The target is a bacterial pentapeptide repeat-containing protein.

Target sequence: MSKFKEGPLVLMLRDGEVEQFNASTRKTETLDLSNANLRGADLRHVDLHKADLRGAYCHSADLRGVDLSQANLEGASFHRARVSGAYFPANVPGEEIKMSLELGTRIRCRPA

Starting nanobody binder, numbered sequentially along the chain: QVQLQESGGGLVQAGGSLRLSCAASGRLSNILFIGWFRKAPGKEREFVAAILLSTGKIYYADSVKGRFAFSRDNAKNTVYLQMNSLKPEDTAVYYCVAIDVGRISPSSVYDAAYWGQGTQVTVSS

This is the structural model for those sequences.
């Protein structure tokens, strides 16, 4: 838990520069946010469609209404995140999501 | 393609200063960031500082804020890193990096960047 990838894209999100982030990543087929520290980030307007969020730390992040249906959530944690109205990938059971929200457990995706 | 050439590394005593330079050449039109990463023996690559070319905003890693200053000379396509109050923990190979929007991939944006050859910075106690 003590080592997360850092970089200018993650810092852009943590600074709340969502419009610039979306503009800078618009042409990317997938977005690598694996192992990103997104604690407390407001992600409601970030384009996370098809994002790689493996191992991402989303503690207290705001994901309300966000479409994560094509994202890779393996190993991500959502402790105390806000997710009402979000769409989760079909390979993530609801009980995994609930455990992560309440206890901070890391998501285990079902095999394809 | 993008070519990056670093210079300015060396040996310095703790508390000292060094100034790194990175000359960028080639096709820069799709470059999102230019900046610096560092690699110490036995440690993972660590972000140091970068400029977002579209806005000119500069981002610093927390470990270097207030000690390092990033600047840019647009006429020479050169970026600089002024490193002050150096600590032994700053000892590393420093790499100039250019991050291309078109090379952001599933494997990692950090692996898709253009990298210079690196310049050694050694800070003695």
């Amino acid at each position: 838990m003590s080592k997360f990838k850092e970089g200018p894209l993650v810092l852009m999100l943590r600074d709340g520069e969502v419009e610039q982030f979306n503009a800078s990543t618009r042409k990317t087929e997938t977005l690598d946010l694996s192992n990103a520290n997104l604690r407390g980030a407001d992600l409601r307007h970030v384009d996370l469609h098809k994002a790689d969020l493996r191992g991402a730390y989303c503690h207290s992040a705001d994901l309300r209404g966000v479409d994560l249906s094509q994202a890779n959530l393996e190993g991500a944690s959502f402790h105390r995140a806000r997710v009402s109205g979000a769409y989760f990938p079909a390979n993530v059971p609801g009980e995994e999501i609930k455990m992560s929200l309440e206890l901070g457990t890391r998501i285990r995706c079902r095999p394809a | 393609q993008v070519q990056l050439q670093e210079s300015g590394g060396g040996l310095v005593q703790a508390g000292g200063s060094l100034r790194l330079s990175c000359a960028a050449s080639g096709r820069l039109s799709n470059i999102l960031f230019i900046g610096w990463f560092r690699k110490a023996p036995g440690k993972e690559r660590e972000f140091v500082a970068a400029i977002l070319l579209s806005t000119g905003k500069i981002y610093y890693a927390d470990s270097v804020k207030g000690r390092f200053a990033f600047s840019r000379d647009n006429a020479k396509n050169t970026v600089y890193l002024q490193m002050n109050s150096l600590k032994p923990e700053d000892t590393a190979v420093y790499y100039c990096v250019a991050i291309d929007v078109g090379r952001i991939s599933p494997s990692s944006v950090y692996d898709a960047a253009y990298w210079g050859q690196g310049t050694q910075v050694t800070v003695s106690s």

Every structure and outcome here is a computed prediction, and no binding was measured.

Q: Is the binder replacement Ala50Gln predicted to gain affinity?

A: No, it reduces predicted affinity. Ala50, in CDR2, rests against Pro8 in a target helix. The variant cannot be placed reliably, perhaps because a longer, polar side chain does not fit this close, nonpolar contact. The starting design remains the current lead.

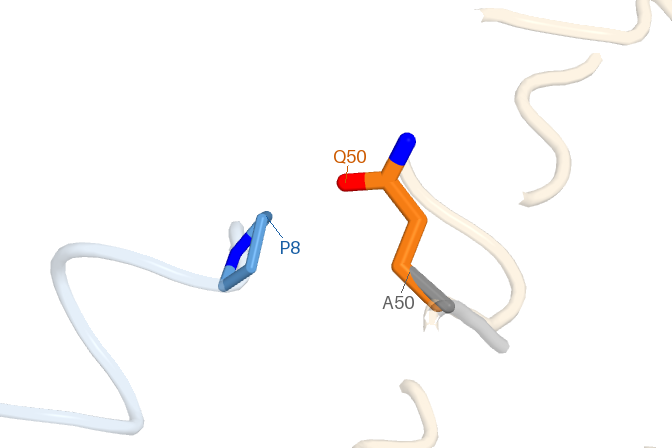
Ala50Gln beside target Pro8, with the old side chain gray, the new one orange and target residues blue. Each close-up shows one of several predicted models, with close polar atoms joined by dashes; the text goes by what most predictions agree on, which may be fewer bonds.

Q: Could Phe33Tyr/Ser108Gly/Tyr110Phe boost binding?

A: No, modelled binding falls. Phe33, in CDR1, covers the target's hydrophobic Pro8, Leu9 and Met12. In CDR3, Ser108 makes a backbone hydrogen bond to target Asp32, and Tyr110 lies against target Gly7. The variant's position is uncertain, so no single replacement can be blamed.

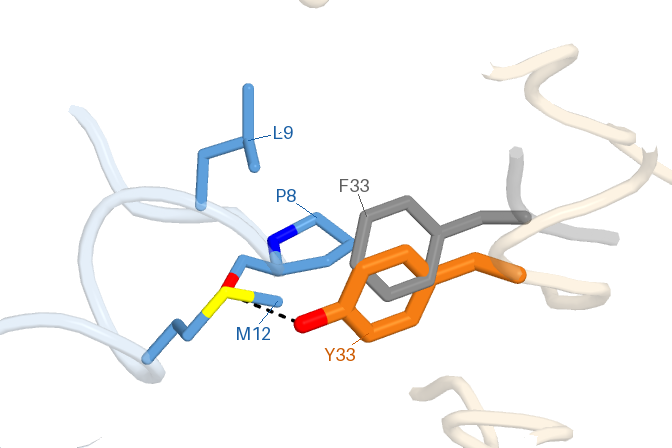
Phe33Tyr with target Pro8, Leu9 and Met12.

Q: Is predicted binding better after Tyr59Leu/Pro106Ile/Tyr110Glu, or not?

A: It is worse. Tyr59, in CDR2, lies against target Leu11 and Met12 and hydrogen-bonds to target Glu17, a bond leucine's side chain cannot make. The trial also alters the binder residues touching target Thr30 and Gly7, and no dependable binding mode emerges.

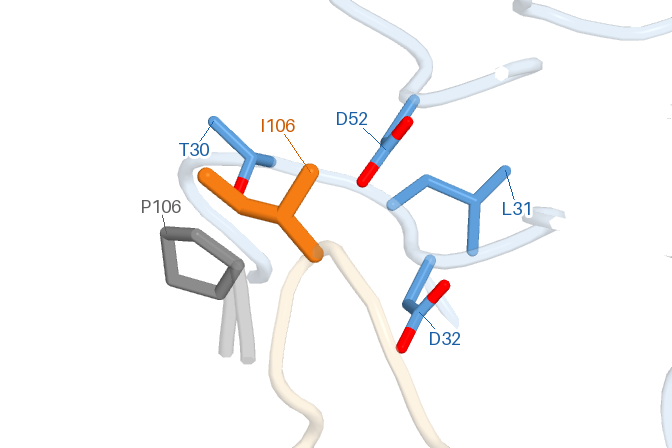
Pro106Ile, overlaid on the earlier pose, with target Thr30, Leu31, Asp32 and Asp52.

Q: How does Phe33Arg/Leu52Gln/Val109Ala affect affinity?

A: Predicted affinity decreases sharply, with no trustworthy pose. Besides Phe33's contacts, this trial disturbs CDR2 Leu52, against target Met12 and Gln20, and CDR3 Val109, against target Leu9. Making three hydrophobic side chains charged, polar or smaller probably leaves the nonpolar patch poorly covered.

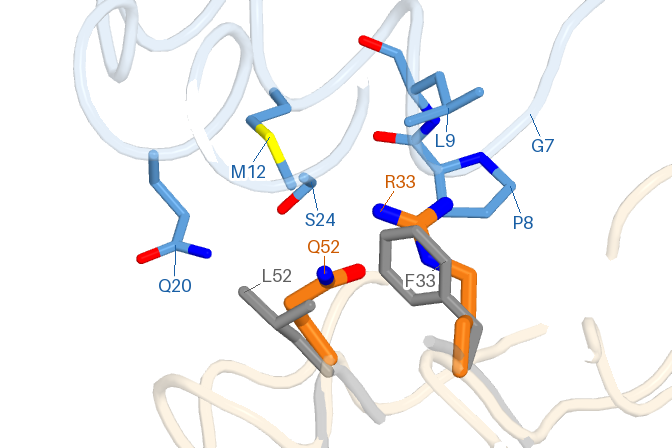
Phe33Arg/Leu52Gln, overlaid on the earlier pose, with target Gly7, Pro8, Leu9, Met12, Gln20 and Ser24.

Q: Does Phe33Tyr/Tyr59Val/Tyr110Gly damage binding?

A: It does; predicted binding suffers badly, and the binder's placement is unresolved. Two aromatic rings that met target Leu11, Met12 and Gly7 disappear, while a hydroxyl is added at the nonpolar patch. Any of these could contribute.

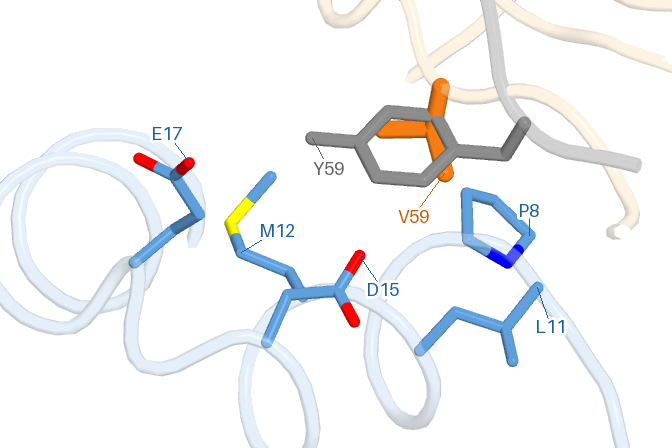
Tyr59Val with target Pro8, Leu11, Met12, Asp15 and Glu17.

Q: Is Tyr59Met a gain-of-affinity replacement?

A: No, computed affinity drops, and this change alone makes the pose unreliable. Methionine is hydrophobic but has neither a flat ring for target Leu11 and Met12 nor a hydroxyl for target Glu17. Hydrophobicity alone seems insufficient here.

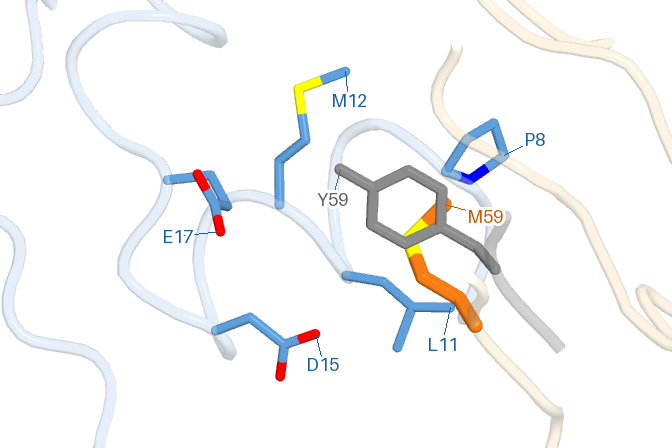
Tyr59Met with target Pro8, Leu11, Met12, Asp15 and Glu17.

Q: Could Ser54Phe/Tyr59Leu/Tyr110Pro strengthen binding?

A: No, binding is expected to weaken. Ser54, in CDR2, only grazes target Gln20, and the uncertain model cannot show whether phenylalanine adds anything. Losing Tyr59 may again matter, although Tyr110's contact with target Gly7 is disturbed too. The starting design is still the current lead.

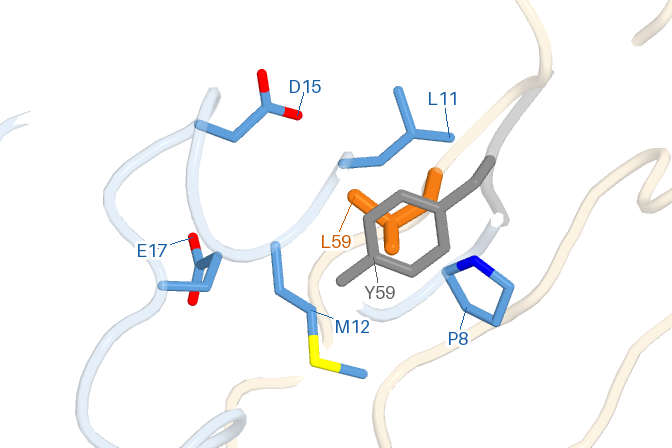
Tyr59Leu with target Pro8, Leu11, Met12, Asp15 and Glu17.

Q: Is predicted binding better after Phe33Met/Ser105Gly/Tyr110Phe, or not?

A: It is much worse, with no convincing placement. CDR3 Ser105 only brushes target Asp32, and phenylalanine keeps the ring at binder position 110. Exchanging Phe33's rigid ring for a flexible chain over target Pro8, Leu9 and Met12 is therefore a plausible cause, though it is not isolated.

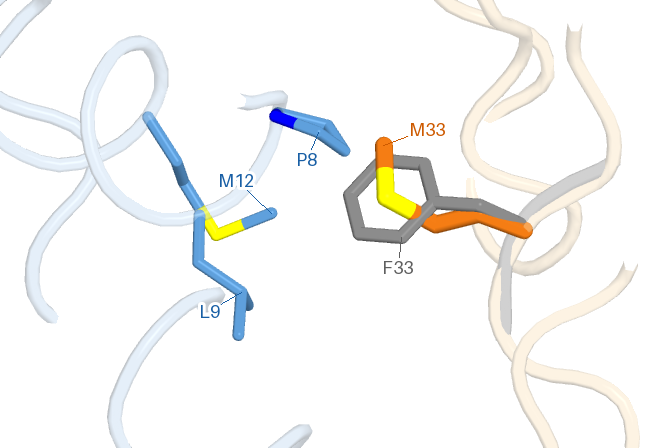
Phe33Met, overlaid on the earlier pose, with target Pro8, Leu9 and Met12.

Q: What does Leu32Gln/Ile104Ser/Ser105Leu do to affinity?

A: Predicted affinity increases. In CDR1, Leu32 simply leans on target Ser24, whereas Gln32 also hydrogen-bonds to its side chain and backbone. In CDR3, Ser104 hydrogen-bonds to target Thr28, which isoleucine hardly reached, while Leu105 makes no lasting contact. Binder Tyr59 and Val101 gain packing against target Glu17 and Leu9, respectively.

Polar partners seem to suit this hydroxyl-bearing edge of the site, though the credit cannot be divided. This variant becomes the current lead.

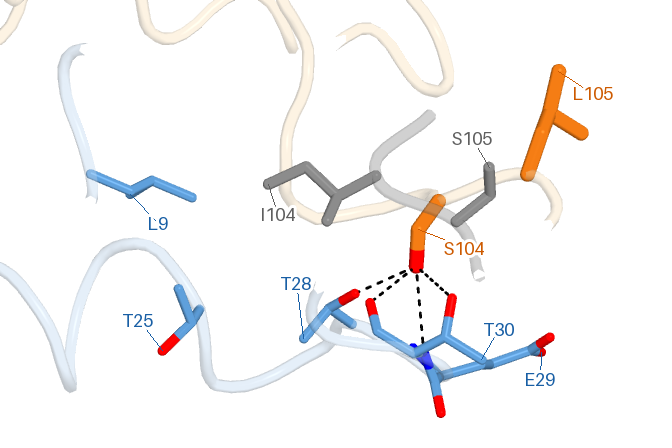
Ile104Ser/Ser105Leu with target Leu9, Thr25, Thr28, Glu29 and Thr30.

Q: Does Gly102Ser/Ser104Ile damage binding?

A: It does; modelled binding suffers. Restoring isoleucine removes the hydrogen bond to target Thr28 and supplies no stable contact instead. Gly102, in CDR3, skims target Ser24, Lys27 and Thr28, while serine skims only Lys27. Binder Gln32 also loses its bond to the target Ser24 backbone, and Tyr59 its packing on target Glu17. Either replacement may be responsible.

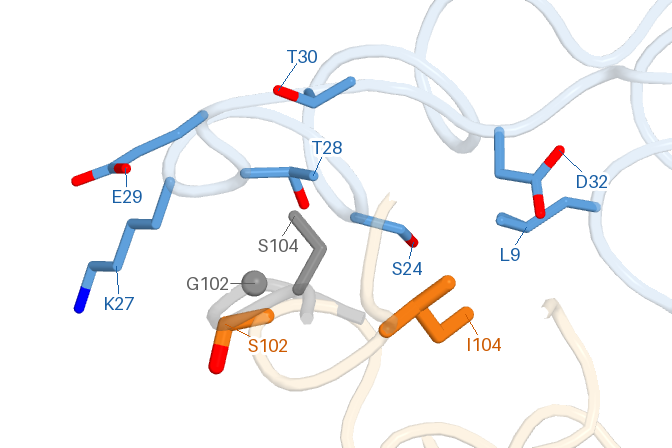
Gly102Ser/Ser104Ile with target Leu9, Ser24, Lys27, Thr28, Glu29, Thr30 and Asp32.

Q: Is Pro106Ser a gain-of-affinity replacement?

A: Yes, predicted affinity improves. In the current lead, Pro106 has no persistent contact, and serine only grazes target Thr28 and Thr30. The main change is next door, where binder Leu105 now lies against target Glu29 and forms backbone-to-backbone hydrogen bonds with Glu29 and Thr30.

Removing proline's constraint probably lets CDR3 line up with this target loop. The variant becomes the current lead.

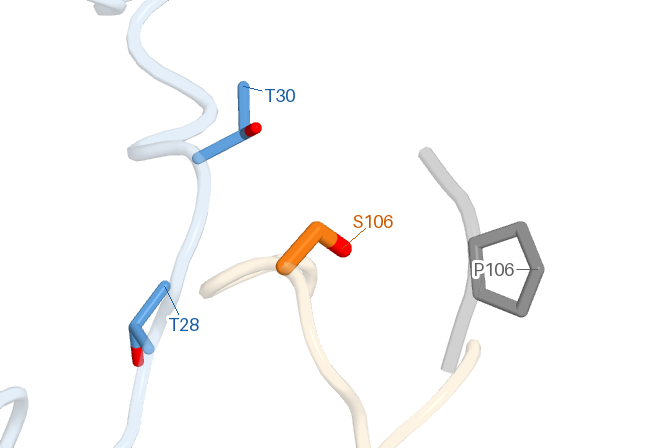
Pro106Ser with target Thr28 and Thr30, the old binder overlaid on the new pose.

Q: Could Ser107Asn boost binding?

A: No, it reduces predicted binding. Ser107, in CDR3, pairs with the backbone of target Thr30, rests on Leu31 and hydrogen-bonds to the backbone of Asp32. Asparagine keeps only the Leu31 contact, and binder Leu105 loses its bond and packing with target Glu29. The larger side chain apparently disrupts the close fit between the loops.

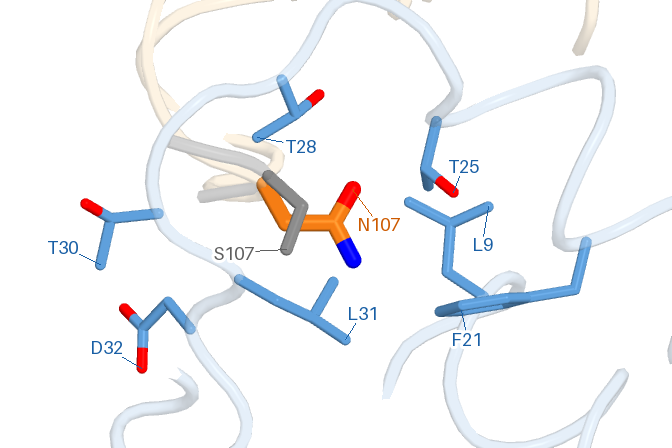
Ser107Asn with target Leu9, Phe21, Thr25, Thr28, Thr30, Leu31 and Asp32.

Q: Is predicted binding better after Phe33Gln/Lys57Arg/Leu105Tyr, or not?

A: It is far worse, and the pose becomes doubtful. Lys57, in CDR2, forms salt bridges with target Asp15 and Glu17, and arginine keeps that charge. Leu105 holds the target loop largely through backbone, which tyrosine also offers. Polar glutamine in place of Phe33 on the hydrophobic patch is thus the likeliest cause, though unproven.

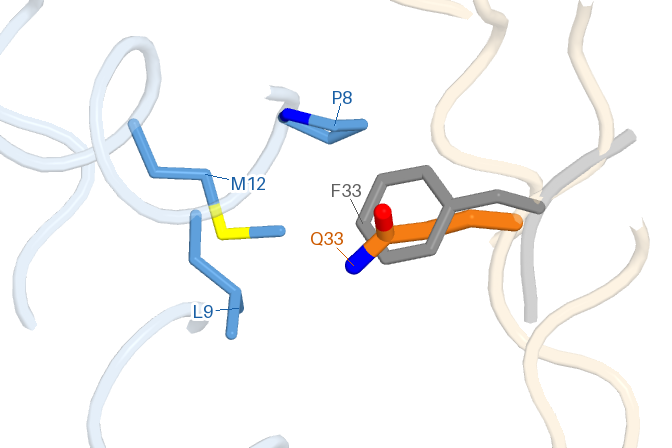
Phe33Gln with target Pro8, Leu9 and Met12.

Q: How does Ser54Thr/Tyr59Phe/Tyr110Gly affect affinity?

A: Computed affinity decreases steeply, although Thr54 gains a hydrogen bond to target Gln20 and binder Thr55 packs there too. Phe59 still covers target Leu11 and Met12 but loses Glu17, suggesting that the hydroxyl matters. Binder Gln32 shifts from target Ser24's backbone to its side chain, and Val101 leaves target Leu9 and Thr25. Neither Tyr110 nor glycine touches the target consistently here, but an indirect effect on CDR3 is possible.

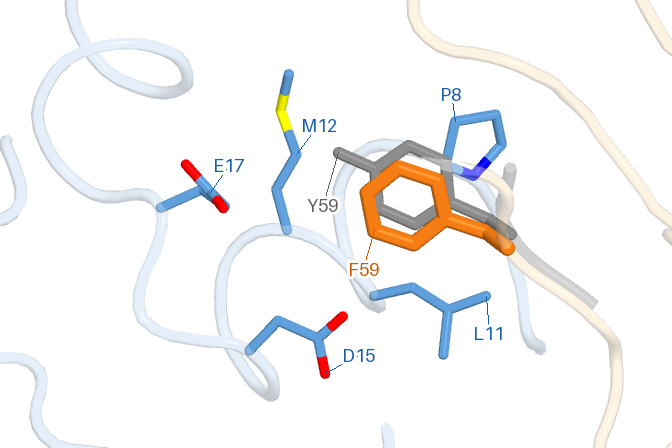
Tyr59Phe with target Pro8, Leu11, Met12, Asp15 and Glu17.

Q: Does Leu53Trp/Leu105Lys damage binding?

A: It does not; predicted binding improves. Lys105 keeps leucine's backbone bonds and packing and adds a salt bridge to target Glu29. Framework Glu46 gains another with target Lys3, while binder Lys57 loses some packing on target Glu17.

CDR2 position 53 makes no sustained contact with either side chain, so charge pairing is the more evident explanation, though tryptophan could help indirectly. This variant becomes the current lead.

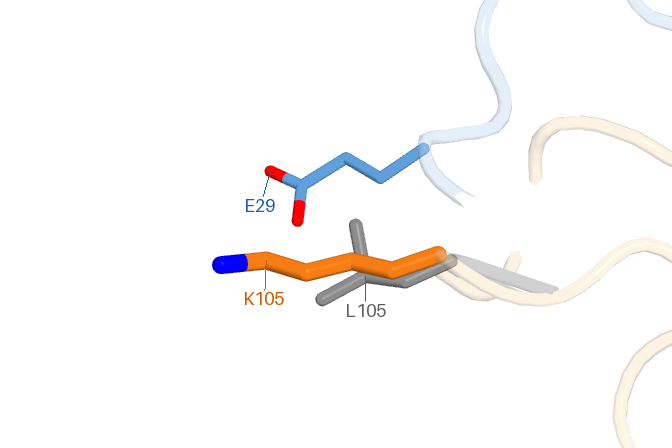
Leu105Lys with target Glu29.

Q: Is Leu52Glu/Ile99Phe a gain-of-affinity replacement?

A: No, predicted affinity falls greatly. Glu52 hydrogen-bonds to target Gln20 but gives up leucine's packing on Met12 and Gln20. CDR3 position 99 only brushes target Pro8 either way. Binder Gln32, Glu46 and Tyr59 lose their bonds to target Ser24, Lys3 and Glu17, respectively. A charge beside the hydrophobic patch may be costly, although the bulkier Phe99 could share the blame.

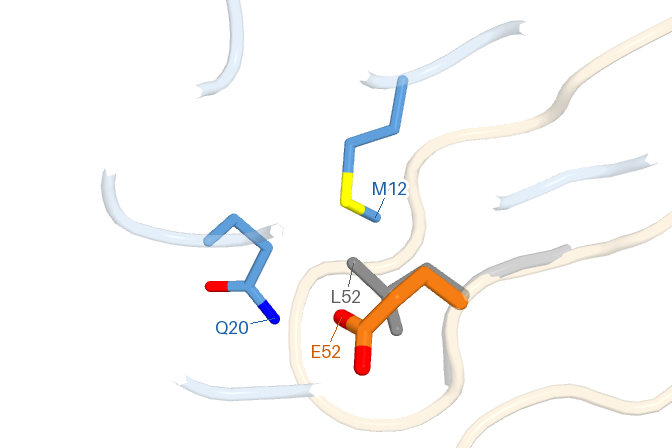
Leu52Glu with target Met12 and Gln20.

Q: Could Gln32Leu/Ser107Asn strengthen binding?

A: No, modelled binding weakens severely, and the binder shifts. Leu32 touches target Ser24 without hydrogen-bonding, and Asn107 merely skims target Thr30 and Asp32. The binder's Glu46 and Tyr59 lose their bonds to target Lys3 and Glu17, and its Arg103 approaches the like-charged target Lys27. New packing on target Asp15 and Leu9 evidently does not compensate. Ser107Asn was already unfavorable alone, so Gln32Leu's share is uncertain.

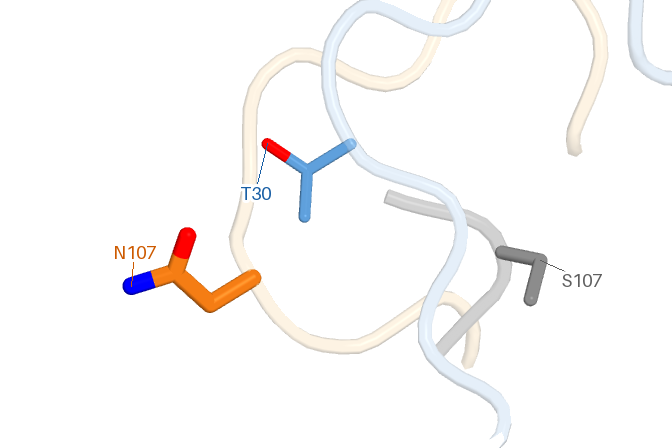
Ser107Asn with target Thr30, the old binder overlaid on the new pose.

The best design overall carries Leu32Gln/Leu53Trp/Ile104Ser/Ser105Lys/Pro106Ser. It has a confidently modelled interface and is predicted to bind far better than the start.

Final sequence: QVQLQESGGGLVQAGGSLRLSCAASGRLSNIQFIGWFRKAPGKEREFVAAILWSTGKIYYADSVKGRFAFSRDNAKNTVYLQMNSLKPEDTAVYYCVAIDVGRSKSSSVYDAAYWGQGTQVTVSS

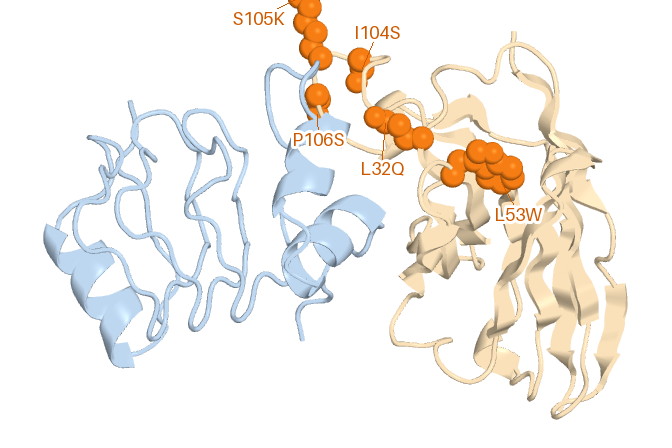
The final complex, with the target pale blue, the binder pale orange and side chains that differ from the start as orange spheres.

The predictions favor a hydrophobic center of binder Phe33, framework Phe47, a small Ala50, Leu52, Tyr59 and Val101 over the target's helical Pro8, Leu9, Leu11 and Met12. Tyrosine appears to suit position 59 because it offers both a ring and a hydroxyl for target Glu17.

Around that center, they favor polar and charged partners: binder Gln32 for target Ser24, Lys57 for Asp15 and Glu17, Glu46 for Lys3, and Lys105 for Glu29. Along the target loop from Glu29 to Asp32, they favor a CDR3 that can pair backbone to backbone, with serine at position 106 and a small serine at 107.

The clearest things to avoid, each tested alone, are glutamine at binder position 50, methionine at 59, proline at 106 and asparagine at 107. Replacing Phe33 or making Leu52 polar also accompanies weaker predicted binding every time, though only in combination with other changes.